The target is a DUF1844 domain-containing protein from Gammaproteobacteria.

Target sequence: MTEIVLKPELIKGLQEVLVKHDPANEDPILAAQYLSAVVGSIVSTSGIPKADQADILKQLLDFIQYVYDQQSKANNSESTQPSGDAFGKWTPK

Starting antibody Fv, numbered sequentially along each chain: VH: EVQLVQSGAEVKKPGSSVKVSCKASGGTSILYTISWVRQAPGQGLEWMGAIRGFNGKANYAQKFQGRVTITADESTSTAYMELSSLRSEDTAVYYCARGGFLLRRLEYWGQGTLVTVSS VL: NFMLTQPHSVSESPGKTVTISCTRSSGSIGDSYVQWYQQRPGSAPTTVIYENNKRPSGVPDRFSGSIDSSSNSASLTISGLKTEDEADYYCQSLDSSTSSLVFGGGTKLTVL

Computed backbone of the complex, before any changes:
């Protein structure tokens, strides 16, 4: 199972692509709208059956909320954990 | 490779509850689903419900809504299924099964837990 | 809500080919991926086909899956039958309207 890791260079690269496409993407809300449109396009053109596409959209919305919650906790806390695995479960044993 | 190990067989009286555990090992991602599937003696597979690892959100088959509760404890990598108001027709082998991010295929299965409901 | 209907049993001789059908009662078979599980007596099920026609690692290529929109069904085909293929087989699909997995009633395959 592939782990999802949001490294700073990935985020910066995406921002650069979006701003190059349309400089208005310096606004983070417009950038988020573009990325959301890209996700919708990827799912709709995936070739996956339509009932499975509907399930994917439901799961992705829940996952977006999960990522927002985890990063909001990290932003409000001065906790310093080694960051090798941003959104996977870290299991020390 | 993910392995799922379930709690042992149980004998229950009608009207009581049972709680079966399912402990996962080997996986490191929280992007999984755990389904519960039962099989009465000589019968087919019947999906009861599922829980998502990353947010603990569960959903249930309509037949079991109100009687089944599915939970997970991430600190112990263990999912639980509790079935209440047991009847004799709830006698079955109860399986936990793990899928990925999407609820569609059940890739890893536990060994099954026999629950016998008898007076 | 839909049901998946399978024949109760099928039988065939070693070395031959058998096809197990899985017919969807409402909506289109193509609306959701179909999985197939094999269950040997006393054992938990294992996946033999996922996403209509894909095989997990370790499943022999004599197992194949297909869907047919005209009969609104999926099929599991096992060629070169071996005695070890004797098992119960279940099809399964997603009902996205209820976020539920739907299993077929199961087919007992006997290899004579």
């Amino acid at each position: 199972m592939t782990e999802i890791v949001l490294k700073p260079e990935l985020i910066k690269g995406l921002q650069e692509v979006l701003v190059k496409h349309d400089p208005a993407n310096e606004d983070p809300i417009l950038a988020a709208q573009y990325l959301s449109a890209v996700v919708g396009s990827i799912v709709s053109t995936s070739g996956i059956p339509k009932a499975d596409q509907a399930d994917i959209l439901k799961q992705l919305l829940d996952f977006i909320q999960y990522v927002y919650d985890q990063q909001s906790k990290a932003n409000n806390s001065e906790s310093t954990q080694p960051s090798g695995d941003a959104f996977g479960k870290w299991t020390p044993k | 490779e993910v392995q799922l190990v379930q709690s042992g067989a149980e004998v229950k009286k009608p009207g009581s509850s049972v709680k079966v555990s399912c402990k996962a090992s080997g996986g490191t991602s929280i992007l999984y689903t755990i389904s519960w599937v039962r099989q009465a003696p000589g019968q087919g597979l019947e999906w009861m419900g599922a829980i998502r690892g990353f947010n603990g959100k569960a959903n249930y088959a309509q037949k079991f809504q109100g009687r089944v509760t599915i939970t997970a404890d991430e600190s112990t990598s263990t999912a639980y299924m509790e079935l209440s108001s047991l009847r004799s027709e709830d006698t079955a082998v109860y399986y936990c099964a793990r899928g990925g991010f999407l609820l569609r295929r059940l890739e890893y299965w536990g060994q099954g837990t026999l629950v016998t409901v008898s007076s | 809500n839909f049901m998946l209907t399978q024949p109760h049993s099928v039988s065939e001789s070693p070395g031959k080919t058998v096809t197990i059908s899985c017919t969807r009662s409402s909506g289109s078979i193509g609306d959701s991926y179909v999985q197939w599980y094999q269950q040997r007596p006393g054992s938990a099920p294992t996946t033999v086909i996922y996403e209509n026609n894909k095989r997990p690692s370790g499943v022999p290529d004599r197992f194949s899956g297909s869907i047919d929109s005209s009969s609104n069904s999926a099929s599991l085909t096992i060629s070169g039958l071996k005695t070890e293929d004797e098992a119960d087989y279940y099809c399964q699909s997603l009902d996205s309207s209820t976020s539920s997995l739907v299993f077929g009633g199961g087919t007992k395959l006997t290899v004579l």

All structures and binding effects described here are computed predictions, not measurements.

## Round 1: Heavy-chain 52, light-chain 33

From what the model says, heavy-chain Arg52→His + light-chain Tyr33→Lys likely diminishes binding greatly. In the starting design, Arg52 hydrogen-bonds to target Gln59, while Tyr33 rests against target Pro49 and Asp52. The variant has no reliable placement on the target, and neither swap can be blamed alone. The starting sequence remains the working design.

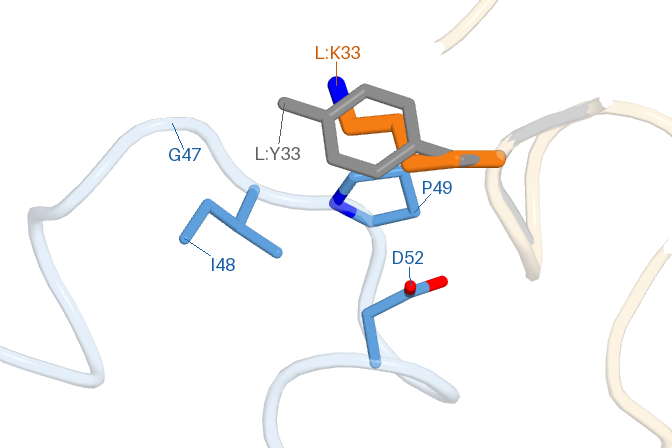
Light-chain Tyr33→Lys, overlaid on the earlier pose near target Pro49 and Asp52, with the old side chain gray, the new orange and the target blue. In every panel, a dashed line is a polar contact in that particular model; the text goes by what most predictions agree on, which may be fewer bonds.

## Round 2: Light-chain 31 and 33

Next comes light-chain Asp31→Pro + Tyr33→His, and predicted affinity worsens sharply. Asp31 ordinarily forms a salt bridge with target Lys50 and a backbone hydrogen bond with target Ala51. Proline may distort this loop, and histidine offers less packing surface than tyrosine, but no dependable pose emerges to check either idea. Both swaps are dropped.

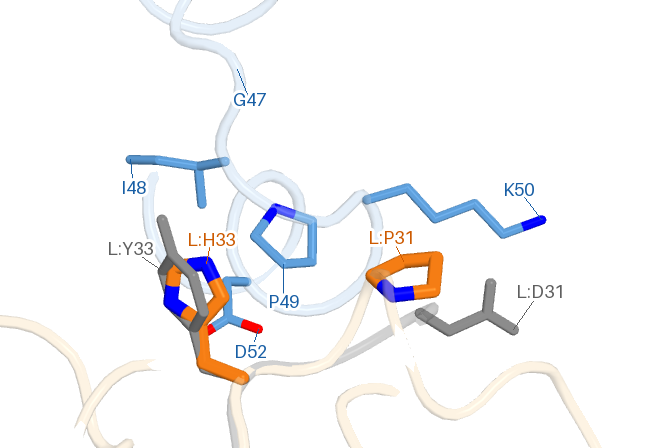
Light-chain Asp31→Pro + Tyr33→His, overlaid on the earlier pose near target Pro49, Lys50 and Asp52.

## Round 3: Heavy-chain 57, light-chain 99

After heavy-chain Lys57→Tyr + light-chain Ser99→Trp, predicted affinity is lower. Tyr57 gives up the lysine's salt bridge to target Asp62 and finds no lasting partner. Ser99's hydrogen bond to target Lys58 goes too, as Trp99 bonds to target Asp55 and leans on Gln59 in a shifted pose. The new contacts apparently fail to repay the losses, and neither swap is kept.

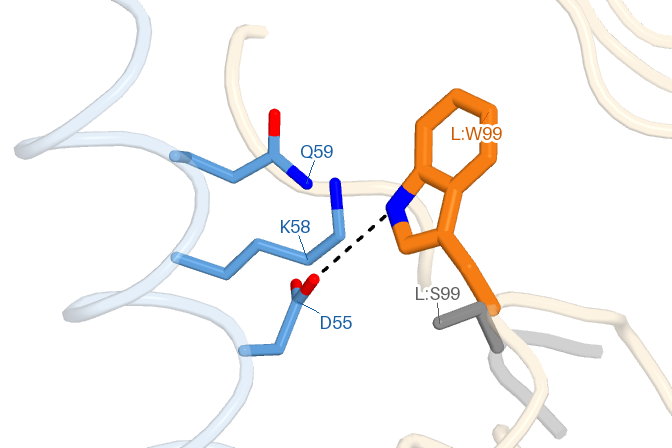
Light-chain Ser99→Trp with target Asp55, Lys58 and Gln59.

## Round 4: Heavy-chain 28

For predicted binding, heavy-chain Thr28→Gly is about neutral. Threonine only grazes target Glu3, and glycine makes no persistent contact, so there is probably little here to lose. The working design keeps Thr28.

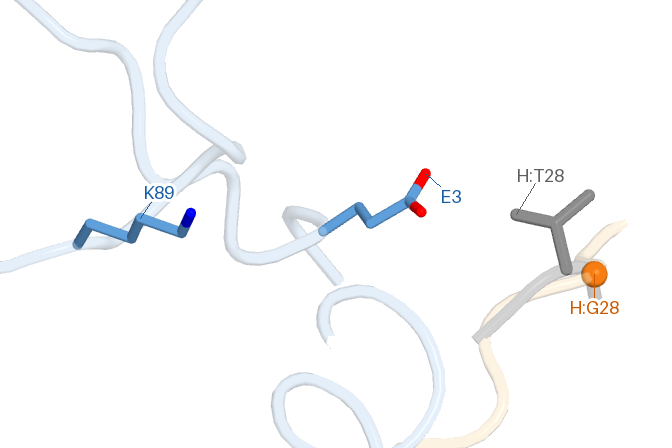
Heavy-chain Thr28→Gly with target Glu3 and Lys89.

## Round 5: Light-chain 31

According to the model, light-chain Asp31→Gln likely has little effect on binding. The salt bridge to target Lys50 disappears, as does the backbone hydrogen bond from light-chain Ser96 to target Lys58, but the backbone bond with target Ala51 survives. The charge pair thus looks dispensable, as salt bridges often are when water competes for them. Asp31 stays.

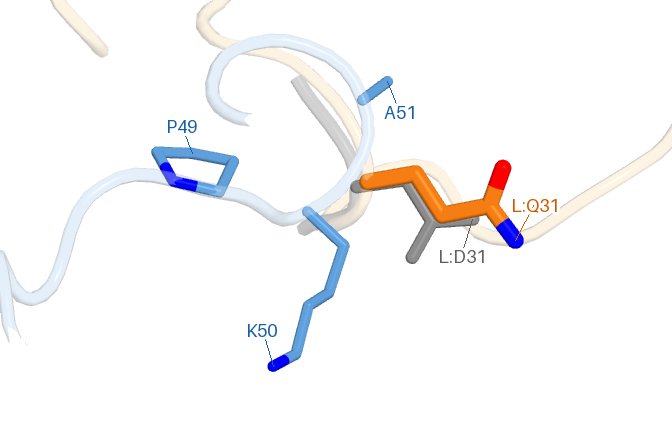
Light-chain Asp31→Gln with target Pro49, Lys50 and Ala51.

## Round 6: Heavy-chain 101, light-chain 33

With heavy-chain Phe101→Tyr + light-chain Tyr33→Trp, computed affinity worsens. Phe101 nestles against target Gln59, Leu60 and Phe63, whereas Tyr101, in an altered pose, merely brushes target Thr2. Trp33 retains the backbone bond to target Asp52 and packs against Ile48 and Pro49. A hydroxyl may be unwelcome on the greasy Leu60 and Phe63 patch, though the paired swaps leave this uncertain. Both are discarded.

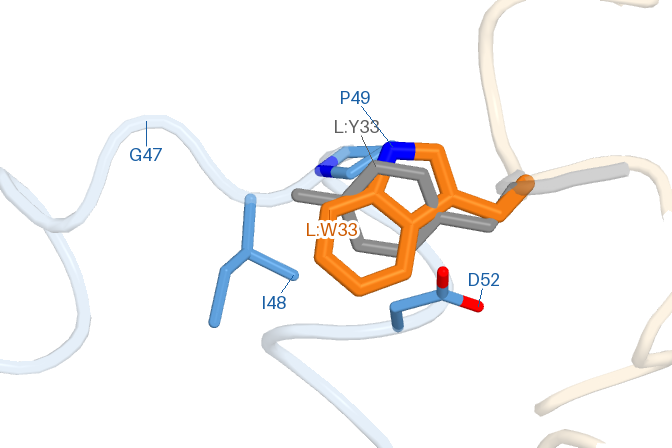
Light-chain Tyr33→Trp with target Ile48, Pro49 and Asp52.

## Round 7: Heavy-chain 102, light-chain 32

After heavy-chain Leu102→Met + light-chain Ser32→Glu, expected affinity is far lower. Leu102 normally lies against target Ile56 and Gln59, and Ser32 skims target Pro49, Ala51 and Asp52. Methionine stays hydrophobic, while glutamate could bring a negative charge close to Asp52. The variant cannot be placed with confidence, and this round does not separate the two effects. Neither swap is retained.

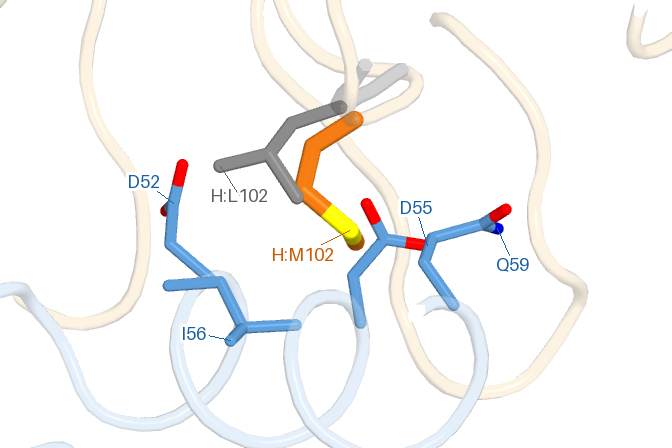
Heavy-chain Leu102→Met, overlaid on the earlier pose near target Ile56 and Gln59.

## Round 8: Heavy-chain 54

For modelled binding, heavy-chain Phe54→Tyr is roughly neutral. The ring still meets target Phe63 and Tyr66, and gains a hydrogen bond to the Phe63 backbone. However, the pose moves, packing on target Asp62 ends, and light-chain Ser96 loses its bond to target Lys58. Gains and losses plausibly cancel, and Phe54 stays.

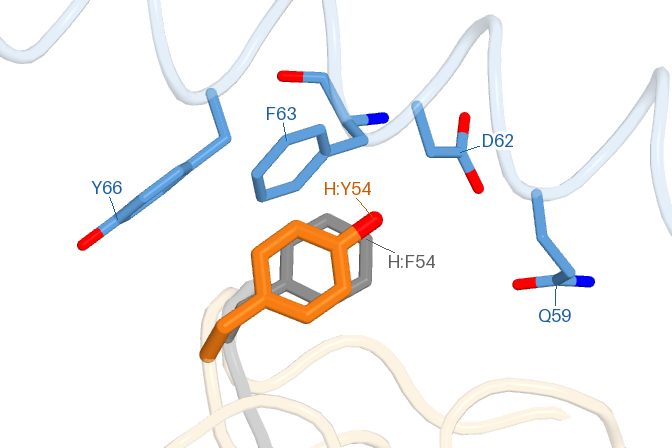
Heavy-chain Phe54→Tyr with target Asp62, Phe63 and Tyr66.

## Round 9: Heavy-chain 54, light-chain 99

The model indicates that heavy-chain Phe54→Tyr + light-chain Ser99→Tyr likely diminishes binding. Tyr54 repeats its previous contacts. Tyr99 trades serine's bond to target Lys58 for one to Gln59 and packing on Asp55. The pose shifts, and light-chain Ser96 lets go of target Ala51 and Lys58.

Because Tyr54 alone is about neutral, suspicion falls on Tyr99. Together with round 3, this suggests that a bulky ring fits poorly there. The pair is dropped.

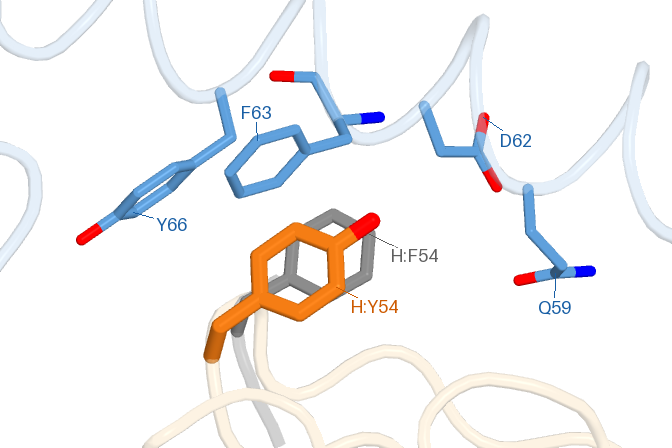
Heavy-chain Phe54→Tyr in the double variant, with target Asp62, Phe63 and Tyr66.

## Round 10: Light-chain 96 and 100

The swaps are light-chain Ser96→Ala + Ser100→Gly, and predicted affinity is roughly maintained. Ala96 still touches target Ala51 but lacks the backbone bond to Lys58, which again seems expendable. Position 100 has no stable target contact before or after. The working design is unchanged.

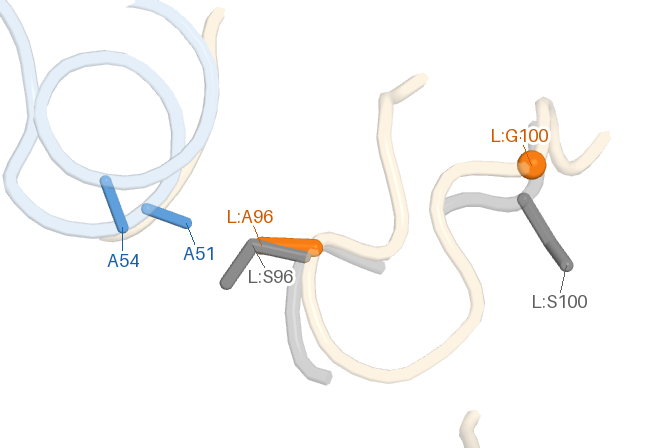
Light-chain Ser96→Ala + Ser100→Gly with target Ala51 and Ala54.

## Round 11: Light-chain 32

After light-chain Ser32→His, computed affinity is lower. Where serine hardly reaches the target, histidine presses on Ala51 and Asp52 and hydrogen-bonds to the latter. But the binder repositions: light-chain Asp31 and Ser96 lose their hold on target Ala51, and light-chain Leu94 leaves target Asp55. The larger side chain appears to gain contacts at its neighbours' expense, and Ser32 stays.

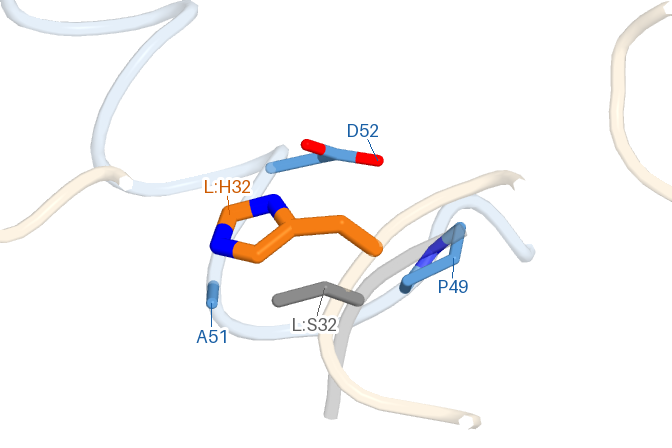
Light-chain Ser32→His with target Pro49, Ala51 and Asp52.

## Round 12: Light-chain 32 again

For predicted binding, light-chain Ser32→Glu alone is severely detrimental. No trustworthy pose replaces serine's light touch, but crowding and repulsion from target Asp52 are reasonable guesses. This swap is enough to account for round 7, leaving the effect of heavy-chain Met102 unknown. Serine again stays.

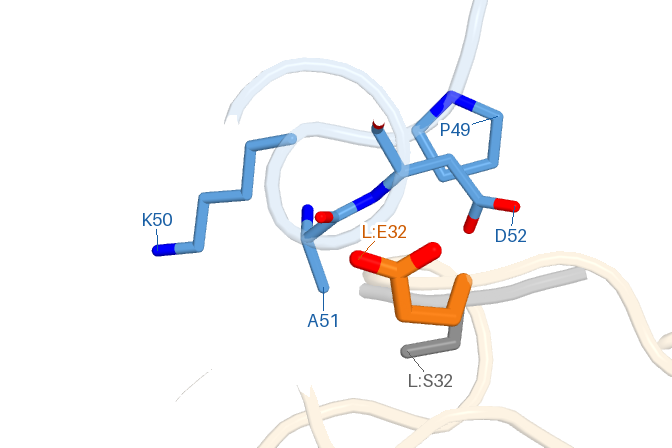
Light-chain Ser32→Glu, overlaid on the earlier pose near target Pro49, Ala51 and Asp52.

## Round 13: Light-chain 30 and 96

From what the model says, light-chain Gly30→Glu + Ser96→Thr likely weakens binding. Position 30 just grazes target Pro49 either way. Thr96 keeps the packing on target Ala51 and loses the bond to Lys58, as alanine does without penalty in round 10. The contacts therefore do not explain the decline. Neither swap is kept.

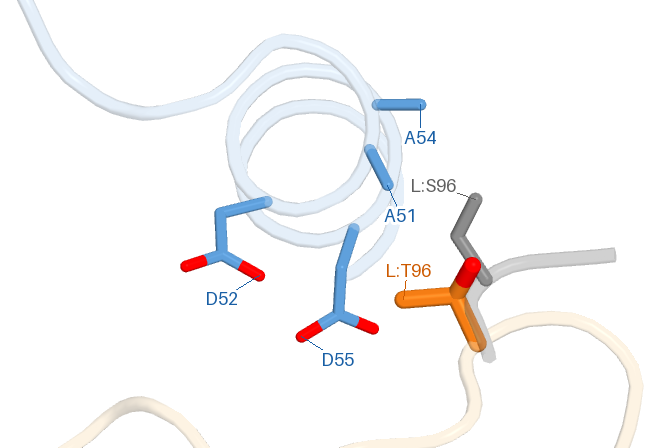
Light-chain Ser96→Thr with target Ala51, Ala54 and Asp55.

## Round 14: Heavy-chain 102

Next is heavy-chain Leu102→Thr, and predicted affinity improves. The smaller threonine holds on to target Ile56 but releases Gln59. As the pose adjusts, light-chain Asp31 gains a backbone-to-backbone hydrogen bond with target Lys50, and heavy-chain Ser29 parts from target Met1. The benefit may come from this reseating more than from threonine's own contacts. Thr102 enters the working design.

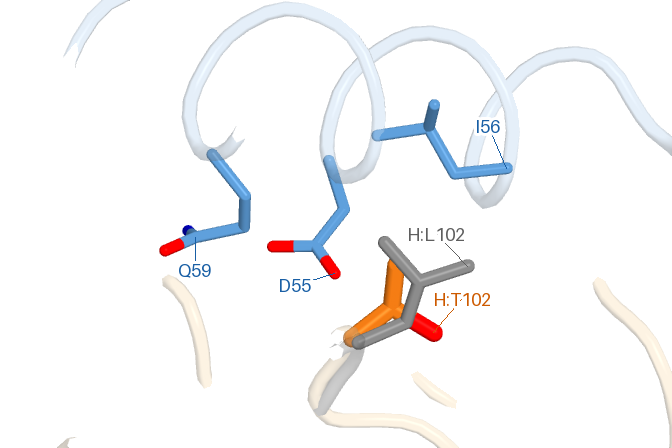
Heavy-chain Leu102→Thr with target Asp55, Ile56 and Gln59.

## Round 15: Heavy-chain 101, light-chain 33

After heavy-chain Phe101→Met + light-chain Tyr33→Arg, expected affinity is far lower. In the working design, Phe101 covers target Gln59, Leu60 and Phe63, and Tyr33 covers target Ile48, Pro49 and Asp52. Flexible chains may be poor substitutes for these flat rings, but there is no convincing pose and neither swap is isolated. Both rings stay.

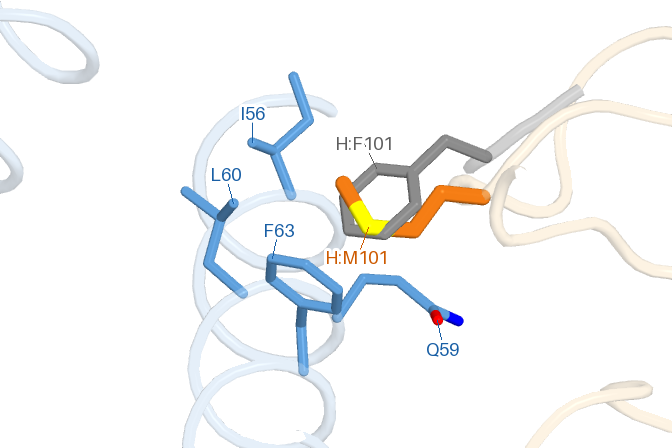
Heavy-chain Phe101→Met, overlaid on the earlier pose near target Gln59, Leu60 and Phe63.

## Round 16: Heavy-chain 100 and 102

For modelled binding, heavy-chain Gly100→Tyr + Thr102→Leu is beneficial. The restored leucine meets target Gln59 and Leu60, where threonine met Ile56. Heavy-chain Arg104 gains packing and a salt bridge with target Asp55, while heavy-chain Leu103 loses its backbone bond to that residue and heavy-chain Phe101 leaves target Leu60. Tyr100 itself has no sustained target contact, so it may act by reshaping or stiffening the CDR-H3 loop in place of flexible glycine. Both swaps are kept.

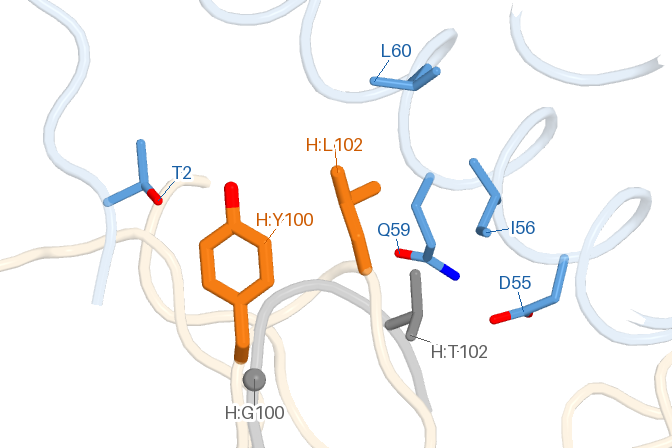
Heavy-chain Gly100→Tyr + Thr102→Leu with target Asp55, Ile56, Gln59 and Leu60.

The best design overall comes from round 16: VH: EVQLVQSGAEVKKPGSSVKVSCKASGGTSILYTISWVRQAPGQGLEWMGAIRGFNGKANYAQKFQGRVTITADESTSTAYMELSSLRSEDTAVYYCARGYFLLRRLEYWGQGTLVTVSS VL: NFMLTQPHSVSESPGKTVTISCTRSSGSIGDSYVQWYQQRPGSAPTTVIYENNKRPSGVPDRFSGSIDSSSNSASLTISGLKTEDEADYYCQSLDSSTSSLVFGGGTKLTVL

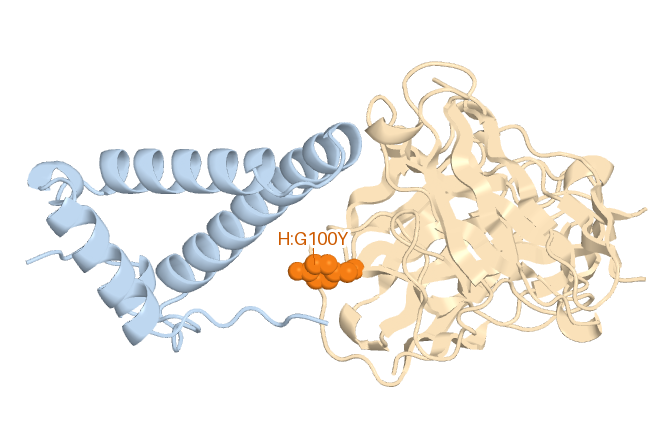
The whole final complex, with the target pale blue, the binder pale orange and the side chain that differs from the start as orange spheres.

With Leu102 restored, heavy-chain Gly100→Tyr is the only difference from the start, so it earns the credit for a large predicted gain over that design. The modelled interface is moderately confident.

Along the target's helix, the predictions favor hydrophobic heavy-chain side chains: Ile30, Leu31 and an aromatic ring at 54 around target Phe63 and Tyr66, with Phe101 and Leu102 over target Gln59, Leu60 and Phe63. Threonine also suits 102 when 100 is glycine. Heavy-chain Arg52 and Arg104 complement target Asp62 and Asp55, with Tyr100 apparently helping indirectly.

In the light chain, they favor backbone hydrogen bonding from position 31 to target Lys50 and Ala51, Tyr33 against target Pro49 and Asp52, Leu94 against target Asp52 and Asp55, and small residues at 32, 96 and 99. They disfavor bulk, especially acidic bulk, at light-chain 32, and probably large rings at light-chain 99. Replacing light-chain Tyr33 or heavy-chain Phe101 also looks risky, although that evidence comes only from paired swaps.